# Reshaping a minibinder for dihydroneopterin aldolase

The starting design was a 74-residue minibinder that laid its second and third helices against dihydroneopterin aldolase from Haemophilus influenzae. Nothing was measured in a lab: every structure and outcome came from computer prediction.

The target: MDRVFIEELTVFAQIGVYDWEQQIKQKLVFDLEMAWDCKQAAETDDVVYCLNYAEVSQAIIDYVESKPFLLIERVAYEVADLLESRYQLQGLKIKLSKPKAVAQARNVGVLIVRGCLK

The starting binder: GNEKYPLLSDDMLEKMDEVVREYAALGDYAKASNRVVRIMYENFDDDAYSHEEYYAAPFQAAEFAKERYEELRQ

Predicted starting complex, target first:
Amino acid sequence: MDRVFIEELTVFAQIGVYDWEQQIKQKLVFDLEMAWDCKQAAETDDVVYCLNYAEVSQAIIDYVESKPFLLIERVAYEVADLLESRYQLQGLKIKLSKPKAVAQARNVGVLIVRGCLK
Amino acid sequence: GNEKYPLLSDDMLEKMDEVVREYAALGDYAKASNRVVRIMYENFDDDAYSHEEYYAAPFQAAEFAKERYEELRQ
Repeated sequence: MDRVFIEELTVFAQIGVYDWEQQIKQKLVFDLEMAWDCKQAAETDDVVYCLNYAEVSQAIIDYVESKPFLLIERVAYEVADLLESRYQLQGLKIKLSKPKAVAQARNVGVLIVRGCLK
Repeated sequence: GNEKYPLLSDDMLEKMDEVVREYAALGDYAKASNRVVRIMYENFDDDAYSHEEYYAAPFQAAEFAKERYEELRQ
């Protein structure tokens, strides 16, 4: 299945269960794969048949930065729901990372898989 | 350096001041504050700072945005 991907999309979110976390913006990093048949765009060379990765990126940034969250699981699930409904995606994979959240770990996060990309 | 905001470089503070001036003129503190924090993270060397400093820096950025915005709006 062809995929459109976005790597290391960085947002600055109000995220975390501790009161001090809710007083600042913290870095979250998305890595996305979205099931998308690229054949028609490739055959026609016409952007109307593309999944617009710039628009997808901005939608994620706008959504995540618009409101507070407690859990990165919630962020990842809500972004997945947003993308599936807005772009009618048949499958997607989201890795959402919270760098530096654990001092002894290079990275921590969640990986969710929806639809045909399971 | 800056003694009040030791984790924010002079280059960061210059960029932050420019953006606070822009949004203070519009009366939009939320946008000013958000843009200041973006500048902090975009110019922050994650590897140069301890875990404690990494989490202290956004508080300094927020405090800079608040104090500078209020100064310009007085």

Binder helix 2 faced target F12, K25, K27 and E65. Helix 3 covered target W20, Q23 and I24, along with the loop carrying K100 and A103.

## N34Q, H51Q and Y54W

In our first reference, the starting design, binder N34 hydrogen-bonded to target K25. Binder H51 touched target K100 and A103 and bonded to the K100 backbone, while binder Y54 leaned on the same lysine.

The mutant was predicted to impair binding. It had no reliable placement, so we could not blame any one change.

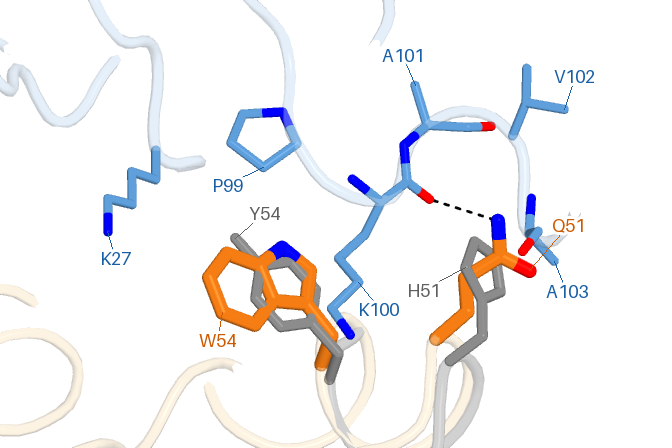
H51Q and Y54W near target K100 and A103, with old side chains gray, new ones orange and target residues blue. In every panel, a dashed line is a polar contact in that particular model; the discussion ignores those that don't recur across predictions.

## V37F, H51F and F59W

Binder V37 rested on target K25, H51 on the target's K100 loop, and F59 on target W20, Q23 and I24. Together, these changes were expected to reduce affinity. Three larger side chains may have been hard to seat in this background, though the pose was too uncertain to tell.

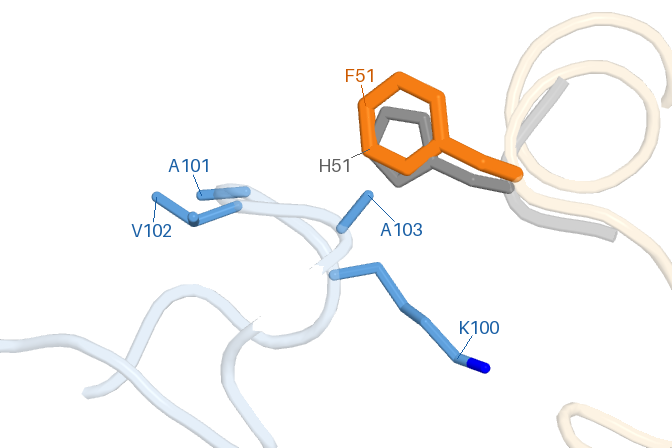
H51F beside target K100 through A103.

## R38V, Y41R, H51Y and Y55I

Binder R38 and Y41 both lay against target F12, and the arginine paired with target E65. Binder H51 and Y55 bonded to the target's K100 backbone. This mutant was predicted to impair binding severely. No trustworthy pose emerged, perhaps because both helices lost anchors at once.

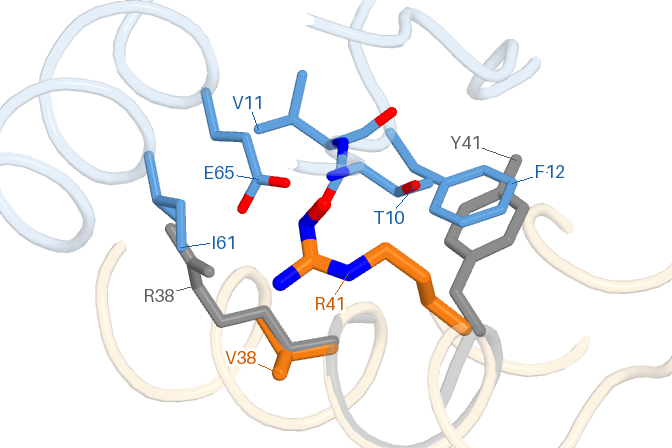
Y41R and R38V near target F12 and E65, with the old binder laid onto the new pose.

## V37W and Y54V

Binder V37 and Y54 each touched a target lysine, K25 and K100 respectively. Replacing them was expected to reduce affinity sharply, and left the placement unclear. Tryptophan may have been too bulky, or valine too short to cover a lysine's hydrocarbon stem.

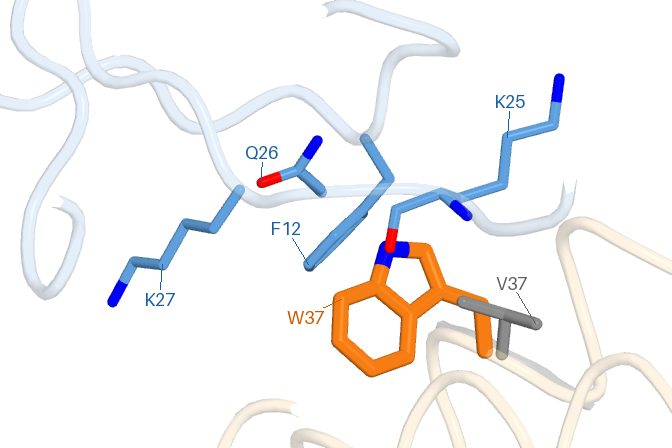
V37W near target F12, K25 and K27.

## R38N, D46F and F59T

Binder R38 and D46 formed salt bridges with target E65 and K27, while binder F59 covered the patch around target I24. The changes were predicted to impair binding greatly. Although the new contacts were uncertain, losing two charge pairs and a ring on that patch offered a plausible reason.

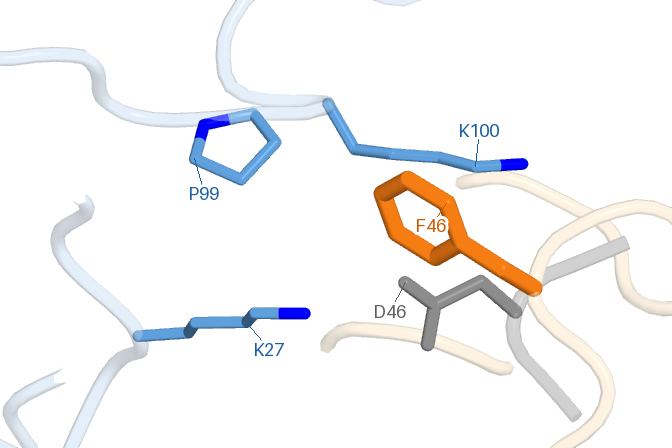
D46F near target K27, P99 and K100.

## N34Q, H51F and F59W

Here familiar changes were recombined, replacing the amide on target K25, the histidine on the target's K100 loop and the ring on target W20, Q23 and I24. The mutant was predicted to improve binding slightly and became the reference.

Binder Q34, one carbon longer, hydrogen-bonded to target K25, E65 and the F12 backbone. Binder F51 touched target A103, W59 lay on target Q23 and I24, and binder D47 gained a salt bridge to target K100. The second mutant had shared both aromatic changes, so having N34Q instead of V37F made the difference, possibly through glutamine's reach.

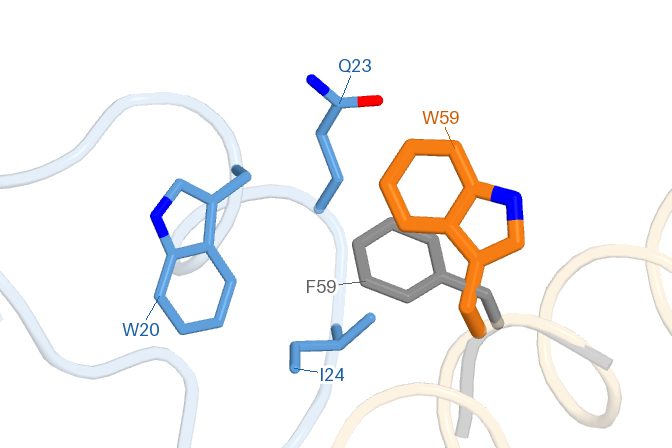
F59W beside target W20, Q23 and I24.

## R38Y, P58W and A62H

Binder R38 held target F12 and E65, P58 sat on target I24, and A62 only grazed target Q23. Aromatic rings at all three were expected to reduce affinity substantially. With no dependable pose, the lost salt bridge and crowding along helix 3 remained only suspects.

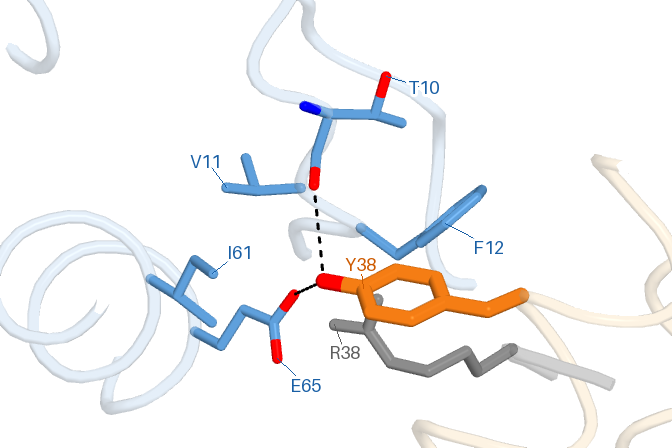
R38Y near target F12, I61 and E65.

## D11E, S33N, V37F and P58I

Binder D11 and S33 had no lasting target contact, while V37 and P58 touched target K25 and I24. This combination was predicted to improve binding, and all four changes were carried forward.

Binder N33 now hydrogen-bonded to target K25, F37 spanned target I24 and K25, and I58 lay against target I24. Elsewhere, binder F51 gained contact with target K100, while binder D47 lost its salt bridge and Y55 left target Q26. Fuller burial of target I24 and K25 may have helped. Recall that V37F had appeared in a losing mutant: its effect may have depended on its neighbours.

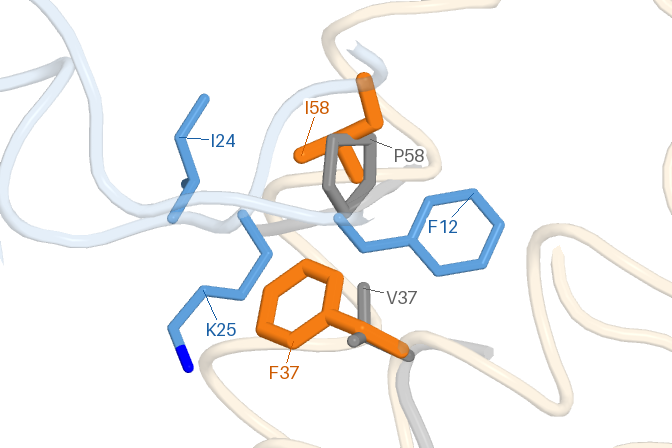
V37F and P58I around target F12, I24 and K25.

## F51L, I58F, W59L and A62N

Binder F51 covered target K100 and A103, while binder I58, W59 and, marginally, A62 met the target's Q23 and I24 patch. The mutant was expected to reduce affinity markedly. Its pose was unresolved, but the result suggested that shape mattered here as well as hydrophobicity.

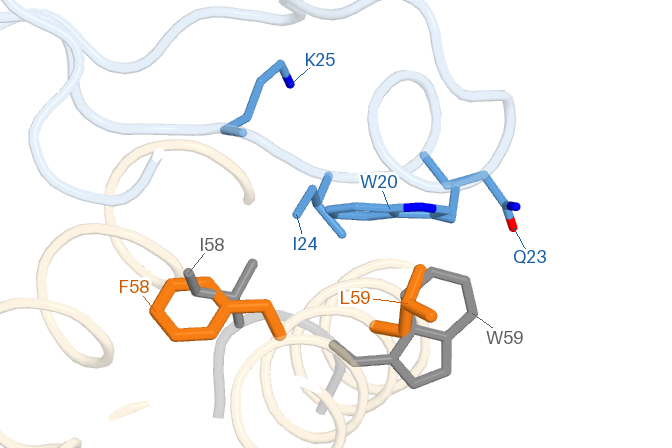
W59L and I58F near target W20, Q23 and I24.

## F51N and Y55E

Both binder rings lay against target K100, and binder Y55 also bonded to that residue's backbone and touched target W20 and I24. Making them polar was predicted to impair binding heavily. The binder could not be placed reliably; presumably an acid near the lysine could not replace the lost aromatic surface.

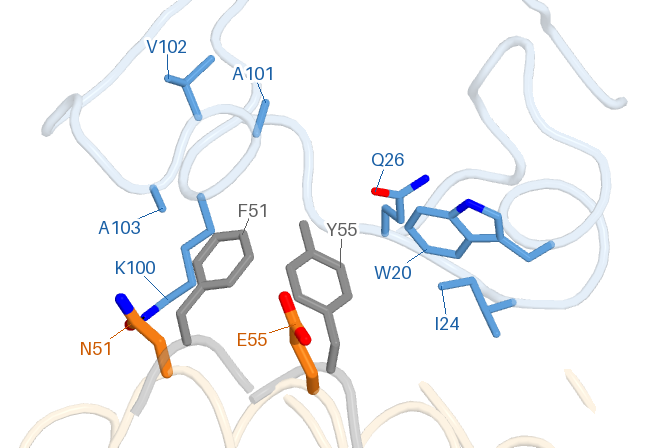
Y55E and F51N near target W20, I24, K100 and A103.

## N33E, Q34N and W59Y

Binder N33 and Q34 shared target K25, the glutamine also reaching target F12 and E65. Binder W59 rested on target Q23 and I24. These changes were expected to reduce affinity greatly. No firm geometry emerged, but the shorter amide may have broken the network, or the new acid repelled target E65.

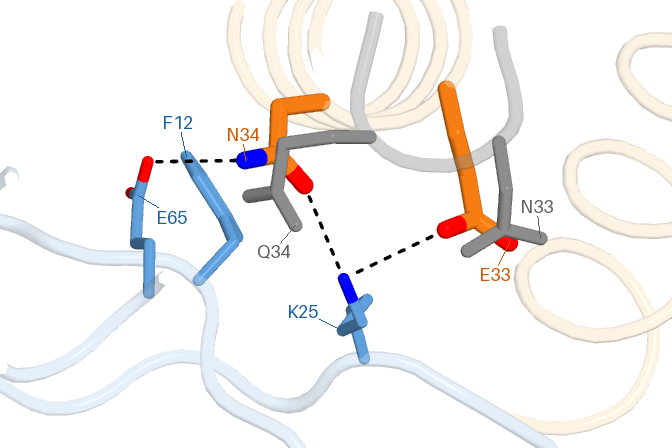
Q34N and N33E near target F12, K25 and E65.

## Y41D, Y54D and I58M

Binder Y41 lay across target F12 and K27 and bonded to the target's K25 backbone. Binder Y54 and I58 touched target K100 and I24. The mutant was predicted to impair binding severely, with no credible pose. Aspartates might suit nearby lysines by charge, but probably lacked tyrosine's reach and packing surface.

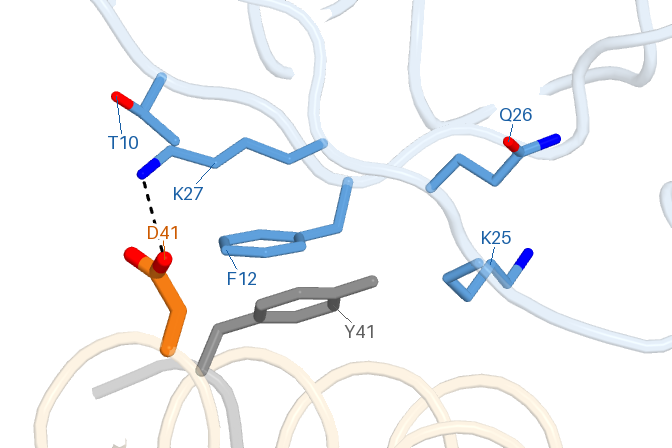
Y41D near target F12, K25 and K27.

## F37M, R38Q and F51D

Binder F37 covered target I24 and K25, R38 engaged target F12 and E65, and F51 met the target's K100 loop. Changing all three was expected to reduce affinity steeply. The new contacts were unclear, though giving up two rings and a salt bridge was the likely cost.

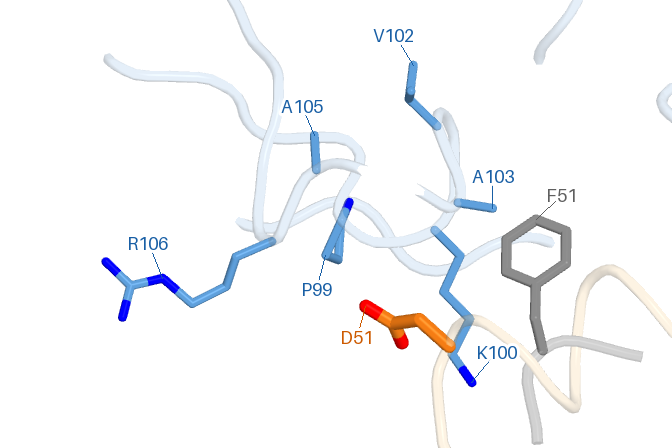
F51D near target K100, A103 and R106.

## Q34F, R38V and F51Y

Binder Q34 and R38 both engaged target F12 and E65, and binder F51 sat on target K100 and A103. This set was predicted to impair binding strongly. Its placement was doubtful, but neither phenylalanine nor valine could offer target E65 a polar partner, which may explain the loss.

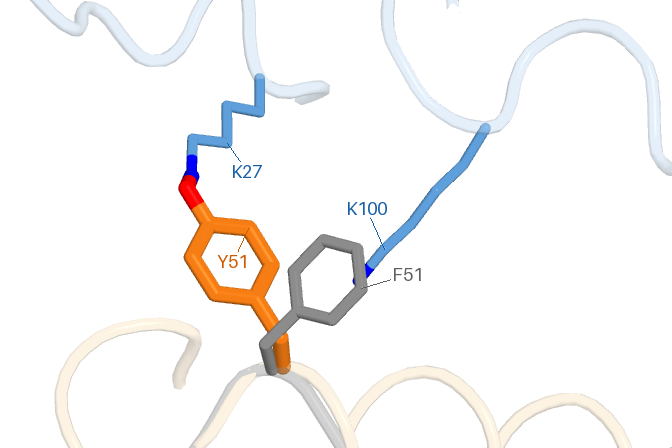
F51Y near target K27 and K100, with the old binder laid onto the new pose.

## E3G, S9T and D46E

Of these three binder loop residues, only D46 had a steady contact, its salt bridge to target K27. The mutant was expected to enhance affinity and became the reference. Binder E46 kept the same bridge. Its extra length may have eased the pairing, but the contacts did not explain the gain or single out a change.

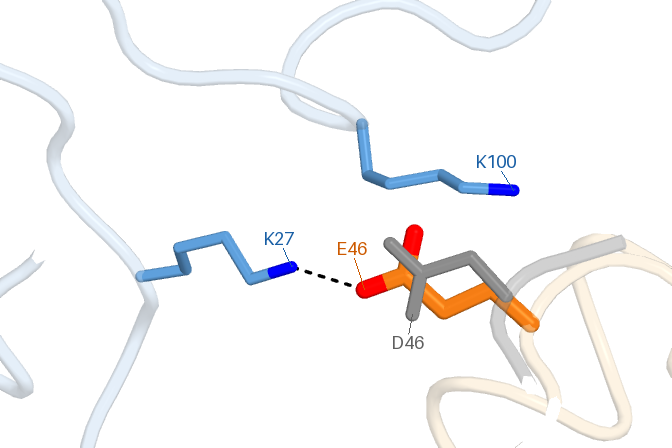
D46E near target K27 and K100.

## K4E and M40F

Neither binder K4, in a loop, nor M40, in helix 2, touched the target consistently. The pair of changes was predicted to improve binding and was kept. The new residues made no steady contact either, and binder Y55 stopped packing against target K100. The cause may have been indirect, through overall charge or support for helix 2.

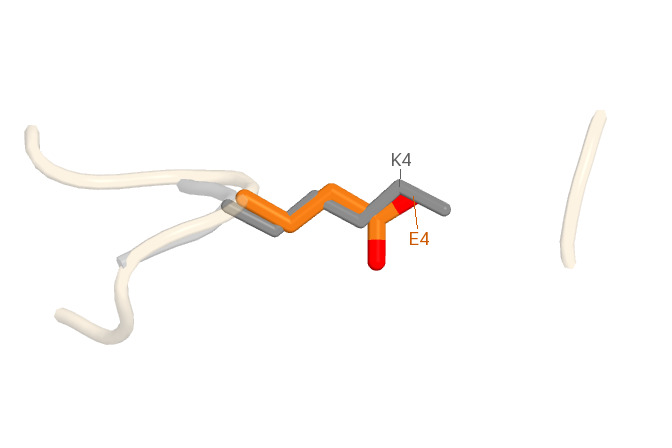
K4E, with no target residue close enough to be drawn.

## What this target wants from a binder

That last mutant was the best overall, predicted to improve binding greatly over the start, with a confidently modelled interface. It carried E3G, K4E, S9T, D11E, S33N, N34Q, V37F, M40F, D46E, H51F, P58I and F59W.

The final binder: GNGEYPLLTDEMLEKMDEVVREYAALGDYAKANQRVFRIFYENFDEDAYSFEEYYAAIWQAAEFAKERYEELRQ

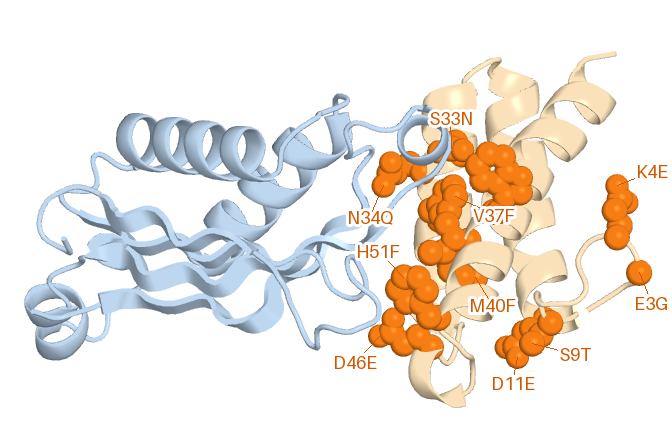
The final complex, with the target pale blue, the binder pale orange and side chains that differ from the start as orange spheres.

On binder helix 2, the predictions favored amides at N33 and Q34 around target K25, the glutamine long enough to reach target E65 and the F12 backbone. They favored a ring at binder F37 over target I24 and K25, binder R38 paired with target E65, and binder Y41 across target F12 and K27. At binder position 46, an acid suited target K27.

On helix 3, they favored aromatic F51, Y54 and Y55 around the target's K100 loop, with hydrophobic binder I58 and W59 on target I24.

The predictions argued against replacing binder R38, trading interface rings for small or charged side chains, and putting tryptophan at binder positions 37 or 58. Because every mutant combined several changes, these preferences described combinations more firmly than any single residue.